# Mutating a nanobody against ribosomal protein uL24

Target, large ribosomal subunit protein uL24 from Bacteria candidate phyla: MIKKGDKVKMLSGKDRGKTGKVSSVLSKADRTRVIVEGLNKVKKHQRPRKQGQKGQIIEVERAVDVSCVQLICPHCGKSTRIGHKIEGKVKARICKKCRAEIV

Starting nanobody: QVQLQESGGGLVQPGGSLRLSCAASGTGAFSYGVGWYRQAPGKERELVASIVYSGSTKYAESVEGRFTISRDNVKNTLYLQMNSLKPEDTAMYYCRDFWYDSWGQGTQVTVSS

The predicted pose of the binder on its target:
Amino acid sequence: MIKKGDKVKMLSGKDRGKTGKVSSVLSKADRTRVIVEGLNKVKKHQRPRKQGQKGQIIEVERAVDVSCVQLICPHCGKSTRIGHKIEGKVKARICKKCRAEIV
Amino acid sequence: QVQLQESGGGLVQPGGSLRLSCAASGTGAFSYGVGWYRQAPGKERELVASIVYSGSTKYAESVEGRFTISRDNVKNTLYLQMNSLKPEDTAMYYCRDFWYDSWGQGTQVTVSS
Repeated sequence: MIKKGDKVKMLSGKDRGKTGKVSSVLSKADRTRVIVEGLNKVKKHQRPRKQGQKGQIIEVERAVDVSCVQLICPHCGKSTRIGHKIEGKVKARICKKCRAEIV
Repeated sequence: QVQLQESGGGLVQPGGSLRLSCAASGTGAFSYGVGWYRQAPGKERELVASIVYSGSTKYAESVEGRFTISRDNVKNTLYLQMNSLKPEDTAMYYCRDFWYDSWGQGTQVTVSS
């Protein structure tokens, strides 16, 4: 359960091994994707803004499946899988390496 | 980008105390998680204490009850209060910012009679 503001490590693709901030979490039915700042960029042709200007190629961040990233725990600084513990109405995230609760 | 500078190390007798400081320069230091590590000769660096953005702390079992991590958000400085020091605590001590993956140069702590 990755949240906005988390630091994550890319597990696959062209940015494998790099880390970045989760800027958006996109949840739909049984699928979750995330946008990581500065990573997983794709090229997009941007149309000219004025008559007579040439279009340009820009890079935009494309969402990746949440299974393609792994949390950097703020308590131990290690890349980790996330466990869960239910405390009343709230499902808490637990670092599987240091067992600290991740808020 | 964050630059870190440790200070406060030195020679101390067993049972003594030291307070280490880690001054940070740069925007956004200590905003995610930050910790103190130590490395004794011939050993790997180990995490000794950490503190996260919410103020929650974590300690290695070998130092729990003796060391206290804290930070001063106004001075942008991380501290490690070390009490009841033992010869086994002798090491080079480093601070690390977990967001930038930045390390300081280290400060030596030597506990010897």

The site includes the target's strand residues Asp6, Lys7, Lys21, Ile72, Gly77, Ala100 and Ile102, and its loop residues Pro74, His75, Cys76, Cys98 and Val103. Numbering is sequential along each chain, without an antibody scheme. All structures and binding effects here are computed, not measured.

Every mutation is in the binder. Each variant is built on and compared with the baseline, the best design so far.

## Variant 1: Y32V

What happens when Tyr32 in CDR1 becomes valine?

Prediction: Computed binding drops sharply. Tyr32 lies against target Lys7 and Pro74 and hydrogen-bonds to the backbone of Lys7 and Ile72. The variant has no reliable placement, probably because valine lacks both the ring and the hydroxyl.

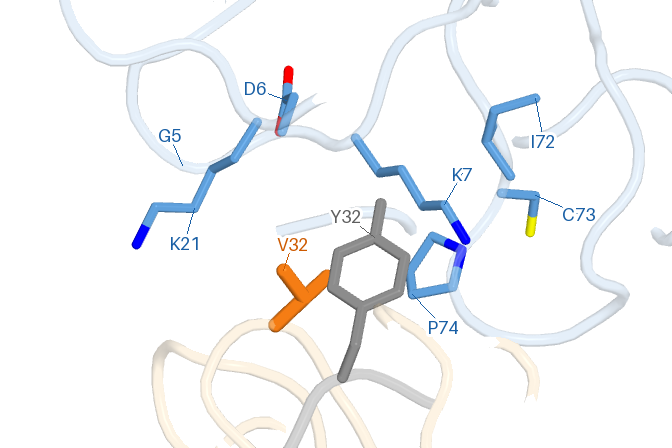
Y32V near target Lys7, Ile72 and Pro74, with the old side chain gray, the new one orange and target residues blue. These views use one predicted model apiece and draw its polar contacts as dashes; the description keeps to bonds found in a majority of the models.

## Variant 2: G33P/V52A

How do proline at 33 in CDR1 and alanine at 52 in CDR2 fare?

Prediction: The variant ranks far lower. Gly33 grazes target Pro74, and Val52 rests on Pro74 and His75, but no dependable complex emerges after the change. Proline may strain the backbone, or alanine may leave a gap.

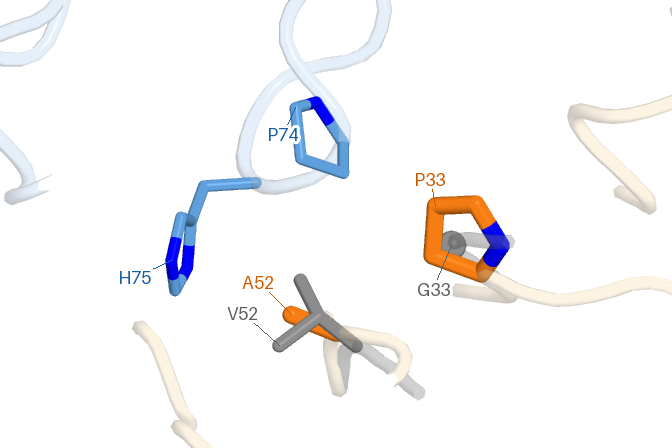
G33P/V52A overlaid on the baseline pose, with target Pro74 and His75.

## Variant 3: Y32L/G33A

What do leucine and alanine at these neighboring CDR1 positions do?

Prediction: Predicted affinity is much lower, and the binding mode is uncertain. Leucine is hydrophobic but cannot offer tyrosine's hydroxyl to the target backbone. Alanine might also crowd target Pro74.

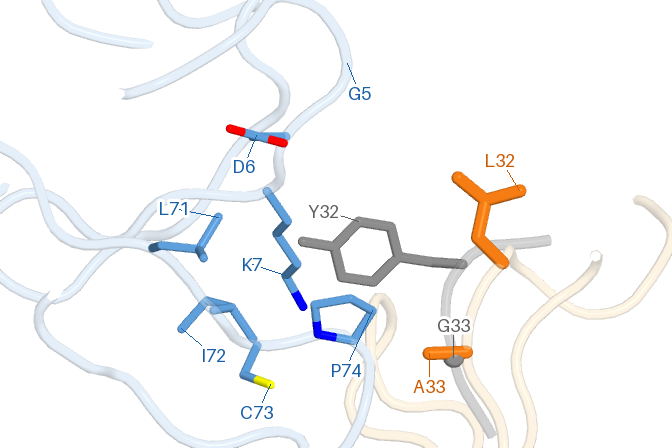
Y32L/G33A overlaid on the baseline pose, near target Lys7, Ile72 and Pro74.

## Variant 4: R96V/F98Y

In CDR3, what follows from replacing Arg96 with valine and Phe98 with tyrosine?

Prediction: Computed binding goes up. Arg96 only brushes target Cys76 and Gly77, and valine makes no lasting contact. Tyr98 keeps phenylalanine's contacts along target Pro74 to Gly77 and its main-chain hydrogen bond to Lys7, adding one to the His75 backbone. Binder Ser50 also gains a hydrogen bond to target His75.

The added bonds may help, as may removing a positive charge near a basic protein. Both mutations enter the baseline.

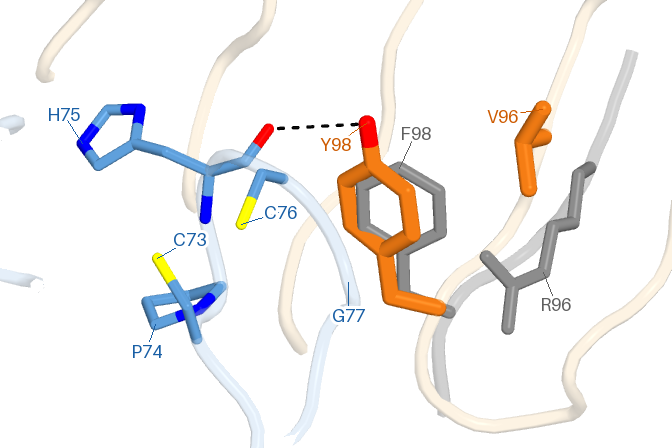
R96V/F98Y beside target Pro74, His75, Cys76 and Gly77.

## Variant 5: K58L/W99L

What if Lys58 in CDR2 and Trp99 in CDR3 both become leucine?

Prediction: This variant ranks lower. Leu58 keeps lysine's contacts with target His75 and Ala100 and adds Cys98. Leu99 retains tryptophan's packing and main-chain bond with target Lys7 but loses Lys21. Binder Asp101 gains a salt bridge to target Lys7, yet this does not offset the cost, which may come from losing the broad indole ring.

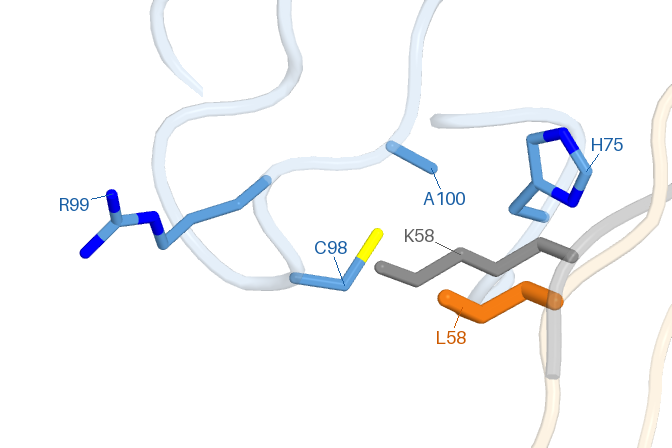
K58L near target His75, Cys98 and Ala100.

## Variant 6: S50D/Y100W

How does aspartate at 50 in CDR2 combine with tryptophan at 100 in CDR3?

Prediction: Computed binding falls steeply, leaving no trustworthy pose. In the baseline, Ser50 hydrogen-bonds to the backbone and side chain of target His75, while Tyr100 only skims target Lys7. A carboxylate may fit poorly where a small hydroxyl sits, although tryptophan could share the blame.

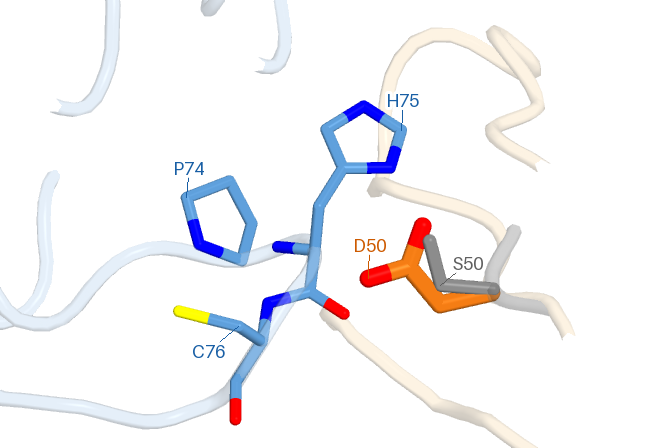
S50D overlaid on the baseline pose, beside target Pro74, His75 and Cys76.

## Variant 7: Y32R

What does arginine do at position 32 of CDR1?

Prediction: The design ranks far lower. Tyr32 here lies against target Asp6 as well as Lys7 and Pro74, so a salt bridge might seem possible, but the variant finds no convincing placement. A flexible cation probably replaces a flat ring poorly, especially beside a lysine.

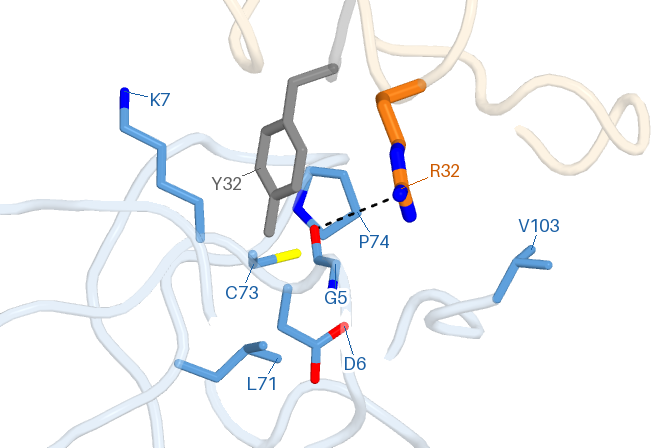
Y32R near target Asp6, Lys7 and Pro74.

## Variant 8: Y98A

What is the effect of alanine at 98 in CDR3?

Prediction: Predicted affinity is far lower, and the complex becomes uncertain. Tyr98 covers target Pro74 through Gly77 and bonds to the His75 backbone. A methyl group can do neither, which suggests that this position needs bulk.

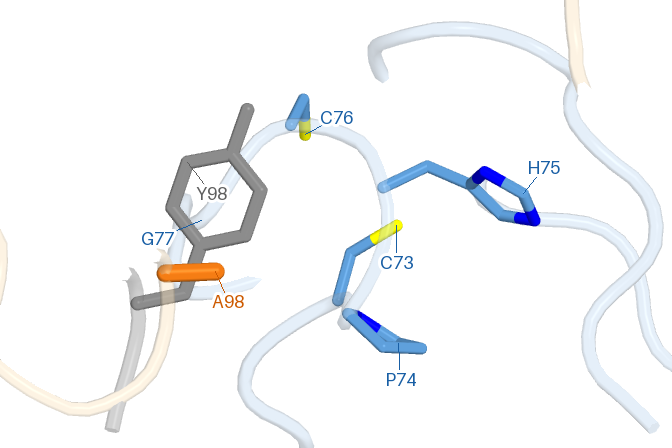
Y98A beside target Pro74, His75, Cys76 and Gly77.

## Variant 9: Y32H

How does histidine compare with tyrosine at 32 in CDR1?

Prediction: It ranks much lower, with no well-defined pose. Histidine is aromatic and can hydrogen-bond, but it is shorter and more polar. It may be unable to cover target Pro74 while reaching the backbone of Lys7 and Ile72.

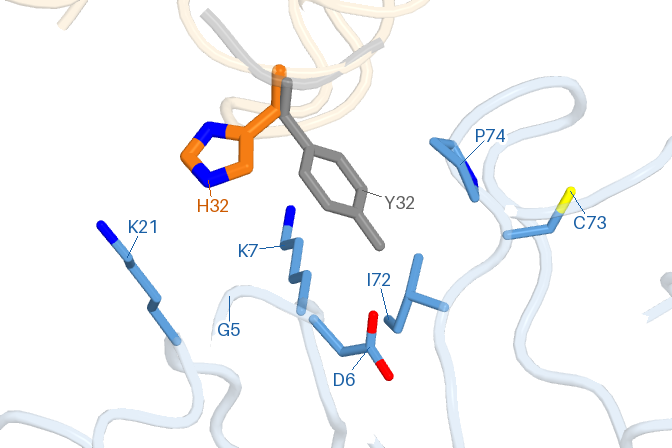
Y32H near target Lys7, Ile72 and Pro74.

## Variant 10: Y32R/Y100F

What happens when arginine at 32 in CDR1 is paired with phenylalanine at 100 in CDR3?

Prediction: Computed binding goes far down, and the placement is unreliable. Y32R alone does the same, so losing Tyr32's contacts is explanation enough. Little can be learned about position 100, whose tyrosine has only marginal contact with target Lys7.

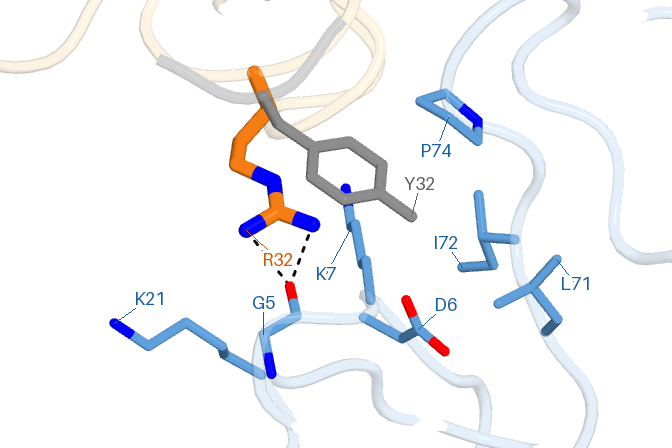
Y32R near target Asp6, Lys7, Ile72 and Pro74.

## Variant 11: Y32D/S56A

What about aspartate at 32 in CDR1 with alanine at 56 in CDR2?

Prediction: Predicted affinity is much lower, and no credible complex forms. Aspartate could in principle pair with target Lys7, but it gives up the ring and brings a negative charge near Asp6. Ser56 hardly meets target His75, making it the less likely cause.

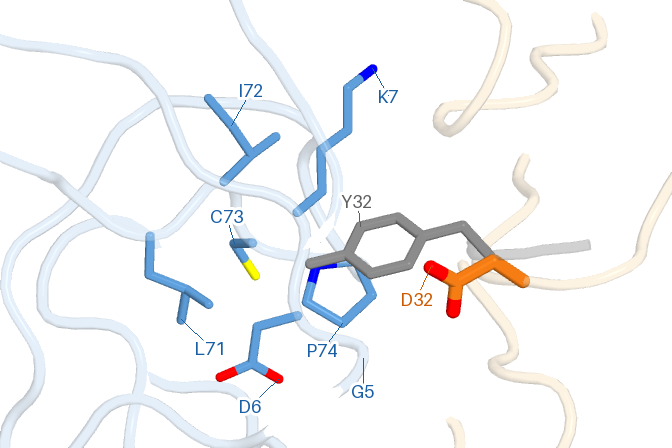
Y32D near target Asp6, Lys7 and Pro74.

## Variant 12: V52I/Y98I

How does isoleucine fare at both 52 in CDR2 and 98 in CDR3?

Prediction: The variant ranks higher. Ile52 meets target Pro74 and His75, as valine does. Ile98 keeps target Pro74 and Gly77 but loses His75, Cys76 and tyrosine's hydrogen bonds. Binder Ser54 gains contact with target Val103, while binder Leu47 leaves target Cys76 and binder Ser50 loses its bond to the His75 backbone.

These contacts do not explain the gain, though the larger Ile52 may fit more snugly. Both mutations carry forward.

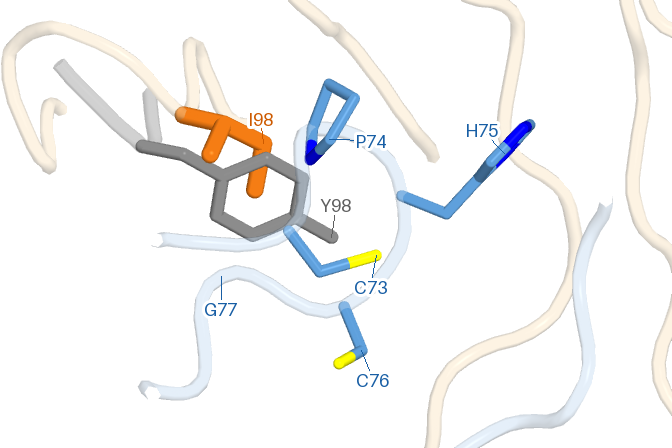
Y98I beside target Pro74, His75, Cys76 and Gly77.

## Variant 13: G33Y/S54M

What comes of tyrosine at 33 in CDR1 and methionine at 54 in CDR2?

Prediction: Computed binding drops a long way, and the pose is unresolved. Gly33 lies just within reach of target Pro74, and Ser54 touches target Val103. Either larger side chain could crowd the interface.

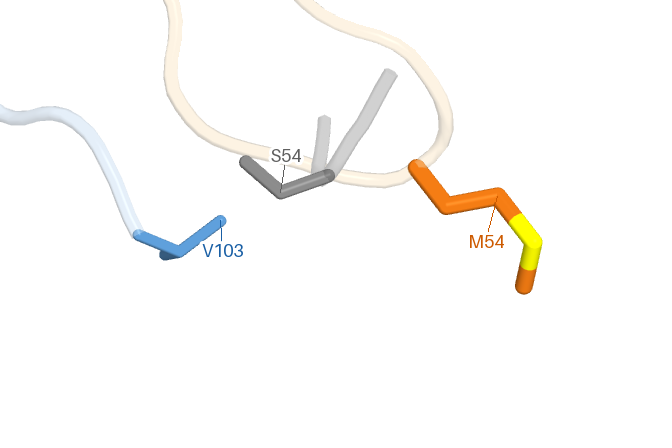
S54M overlaid on the baseline pose, beside target Val103.

## Variant 14: K58H

What does histidine do in place of Lys58 in CDR2?

Prediction: Predicted affinity is higher. His58 keeps the contacts with target His75 and Ala100, though it loses lysine's hydrogen bond to the target's Cys98 backbone. Binder Leu47 regains target Cys76, and binder Ser54 loses target Val103. A compact, mostly neutral ring may suit this spot better than a flexible cation. K58H joins the baseline.

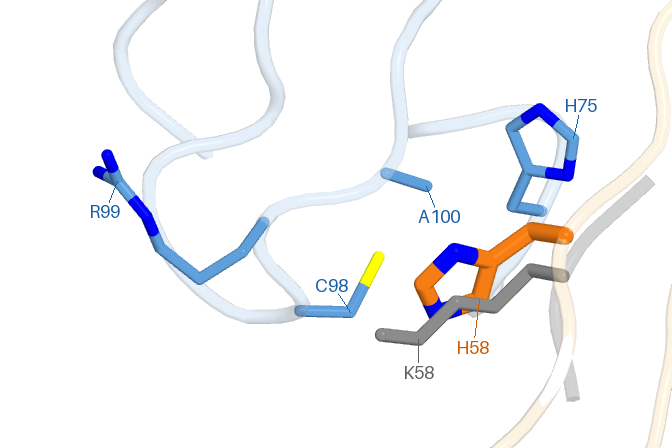
K58H near target His75, Cys98 and Ala100.

## Variant 15: Y32W/S50T

How do tryptophan at 32 in CDR1 and threonine at 50 in CDR2 perform?

Prediction: Computed binding goes down. Trp32 lies against target Lys7, Ile72 and Pro74, but tyrosine's hydrogen bonds and Asp6 contact are gone. Thr50 preserves serine's packing and hydrogen bond with target His75. Binder Ile52 loses target Ile102, and binder Ile98 trades target Gly77 for His75. A large ring seems enough to hold the pose, with the missing hydrogen bonds a plausible cost.

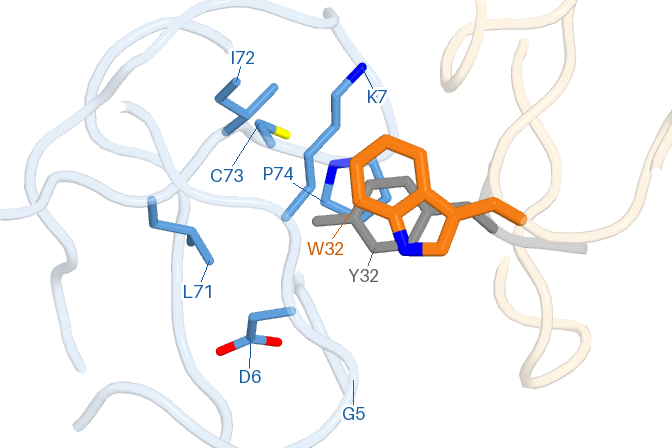
Y32W near target Asp6, Lys7, Ile72 and Pro74.

## Variant 16: T57I/I98F

What follows from isoleucine at 57 in CDR2 and phenylalanine at 98 in CDR3?

Prediction: The design ranks higher. Position 57 only grazes target His75, before and after. Phe98 gives up target Pro74 but keeps Gly77, adds His75 and Cys76, and restores the main-chain bond to Lys7. Binder Ser50 recovers its bond to the target's His75 backbone, and framework Leu47 reaches target Cys98. The ring's wider coverage is a likely contributor, though its effect is not isolated. Both mutations are kept.

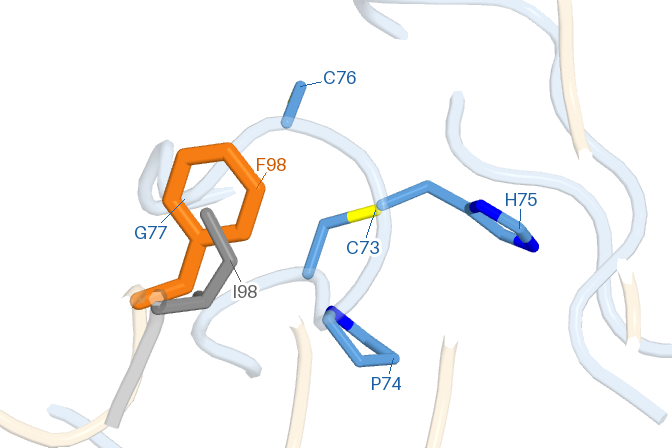
I98F beside target Pro74, His75, Cys76 and Gly77.

## Variant 17: H58K/W99L

What if lysine returns to 58 in CDR2 while Trp99 in CDR3 becomes leucine?

Prediction: Predicted affinity is lower. Lys58 keeps target His75 and Ala100 and bonds to the Cys98 backbone. Leu99 retains tryptophan's contacts with target Lys7 and Lys21. Binder Tyr53 gains target Val103, but binder Leu47 and Ile52 lose target Cys98 and Ile102, respectively. The result fits the earlier preference for histidine at 58, so leucine's share is unclear.

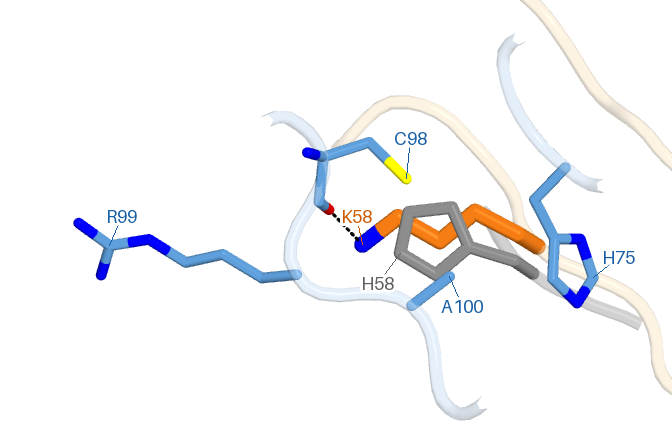
H58K near target His75, Cys98 and Ala100.

## Variant 18: S50A/I57T

Within CDR2, what do alanine at 50 and threonine at 57 do?

Prediction: The variant ranks far lower. Ala50 still touches target His75 but cannot make serine's hydrogen bonds, and position 57 stays peripheral. Binder His58 gains target Cys98, while binder Leu47 loses it and binder Ile52 loses target Ile102. Since earlier baselines tolerate Thr57, the missing hydroxyl at 50 is the likelier cause.

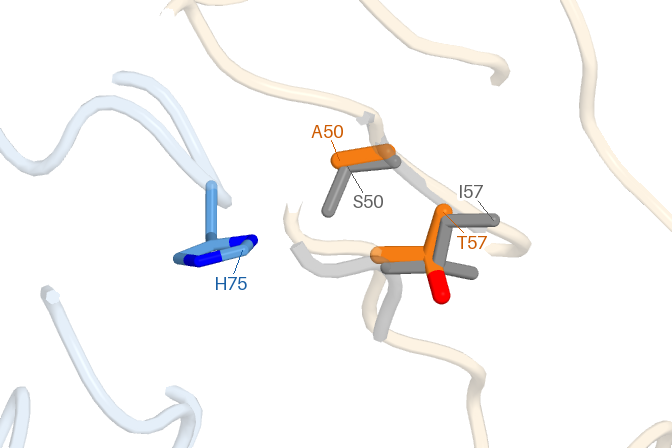
S50A/I57T beside target His75.

## Variant 19: Y32I/I57G

How does isoleucine at 32 in CDR1 combine with glycine at 57 in CDR2?

Prediction: Computed binding falls sharply, with no dependable placement. Like valine, isoleucine probably cannot replace Tyr32's ring and its bonds to the backbone of target Lys7 and Ile72. Ile57 has little contact to lose, though glycine could loosen CDR2.

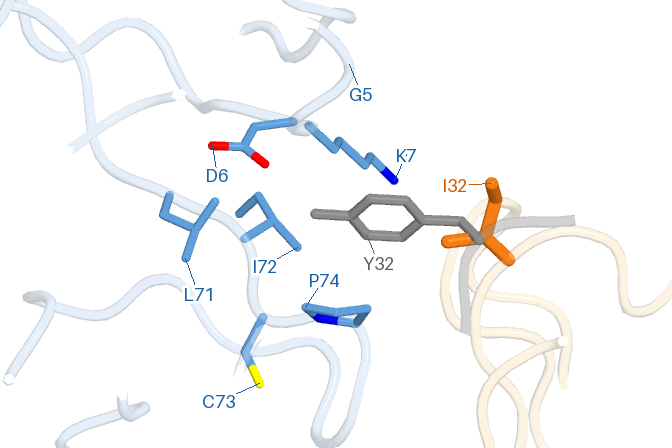
Y32I near target Lys7, Ile72 and Pro74.

## The final design

The best design is variant 16: QVQLQESGGGLVQPGGSLRLSCAASGTGAFSYGVGWYRQAPGKERELVASIIYSGSIHYAESVEGRFTISRDNVKNTLYLQMNSLKPEDTAMYYCVDFWYDSWGQGTQVTVSS

It carries V52I/T57I/K58H/R96V, with position 98 back at phenylalanine. It ranks far higher than the start, and its interface is predicted with confidence. In this model, framework Tyr37 also hydrogen-bonds to the backbone of target Cys76, and binder Ser54 to that of target Val103.

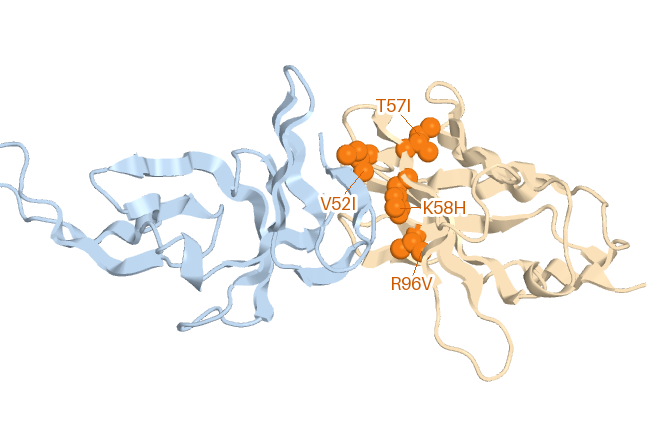
The final complex, with the target pale blue, the binder pale orange and side chains that differ from the start as orange spheres.

## What this target wants

The predictions favor a binder that surrounds the target's Pro74 to Gly77 stretch and hydrogen-bonds to exposed backbone there and at Lys7 and Ile72. Tyrosine at binder position 32 is the clearest preference, supplying both a ring and a hydroxyl. Position 98 appears to need a sizeable hydrophobic side chain, with phenylalanine, tyrosine and isoleucine all workable. Position 50 appears to need a small hydroxyl-bearing one facing target His75.

Histidine is favored over lysine at 58. Isoleucine at 52 and 57, valine at 96 and tryptophan at 99 belong to the best design, but are tested only alongside other mutations.

The predictions argue against replacing Tyr32, shrinking 98 to alanine, or placing alanine or aspartate at 50. Gly33 is also safest left alone, although it is never mutated by itself.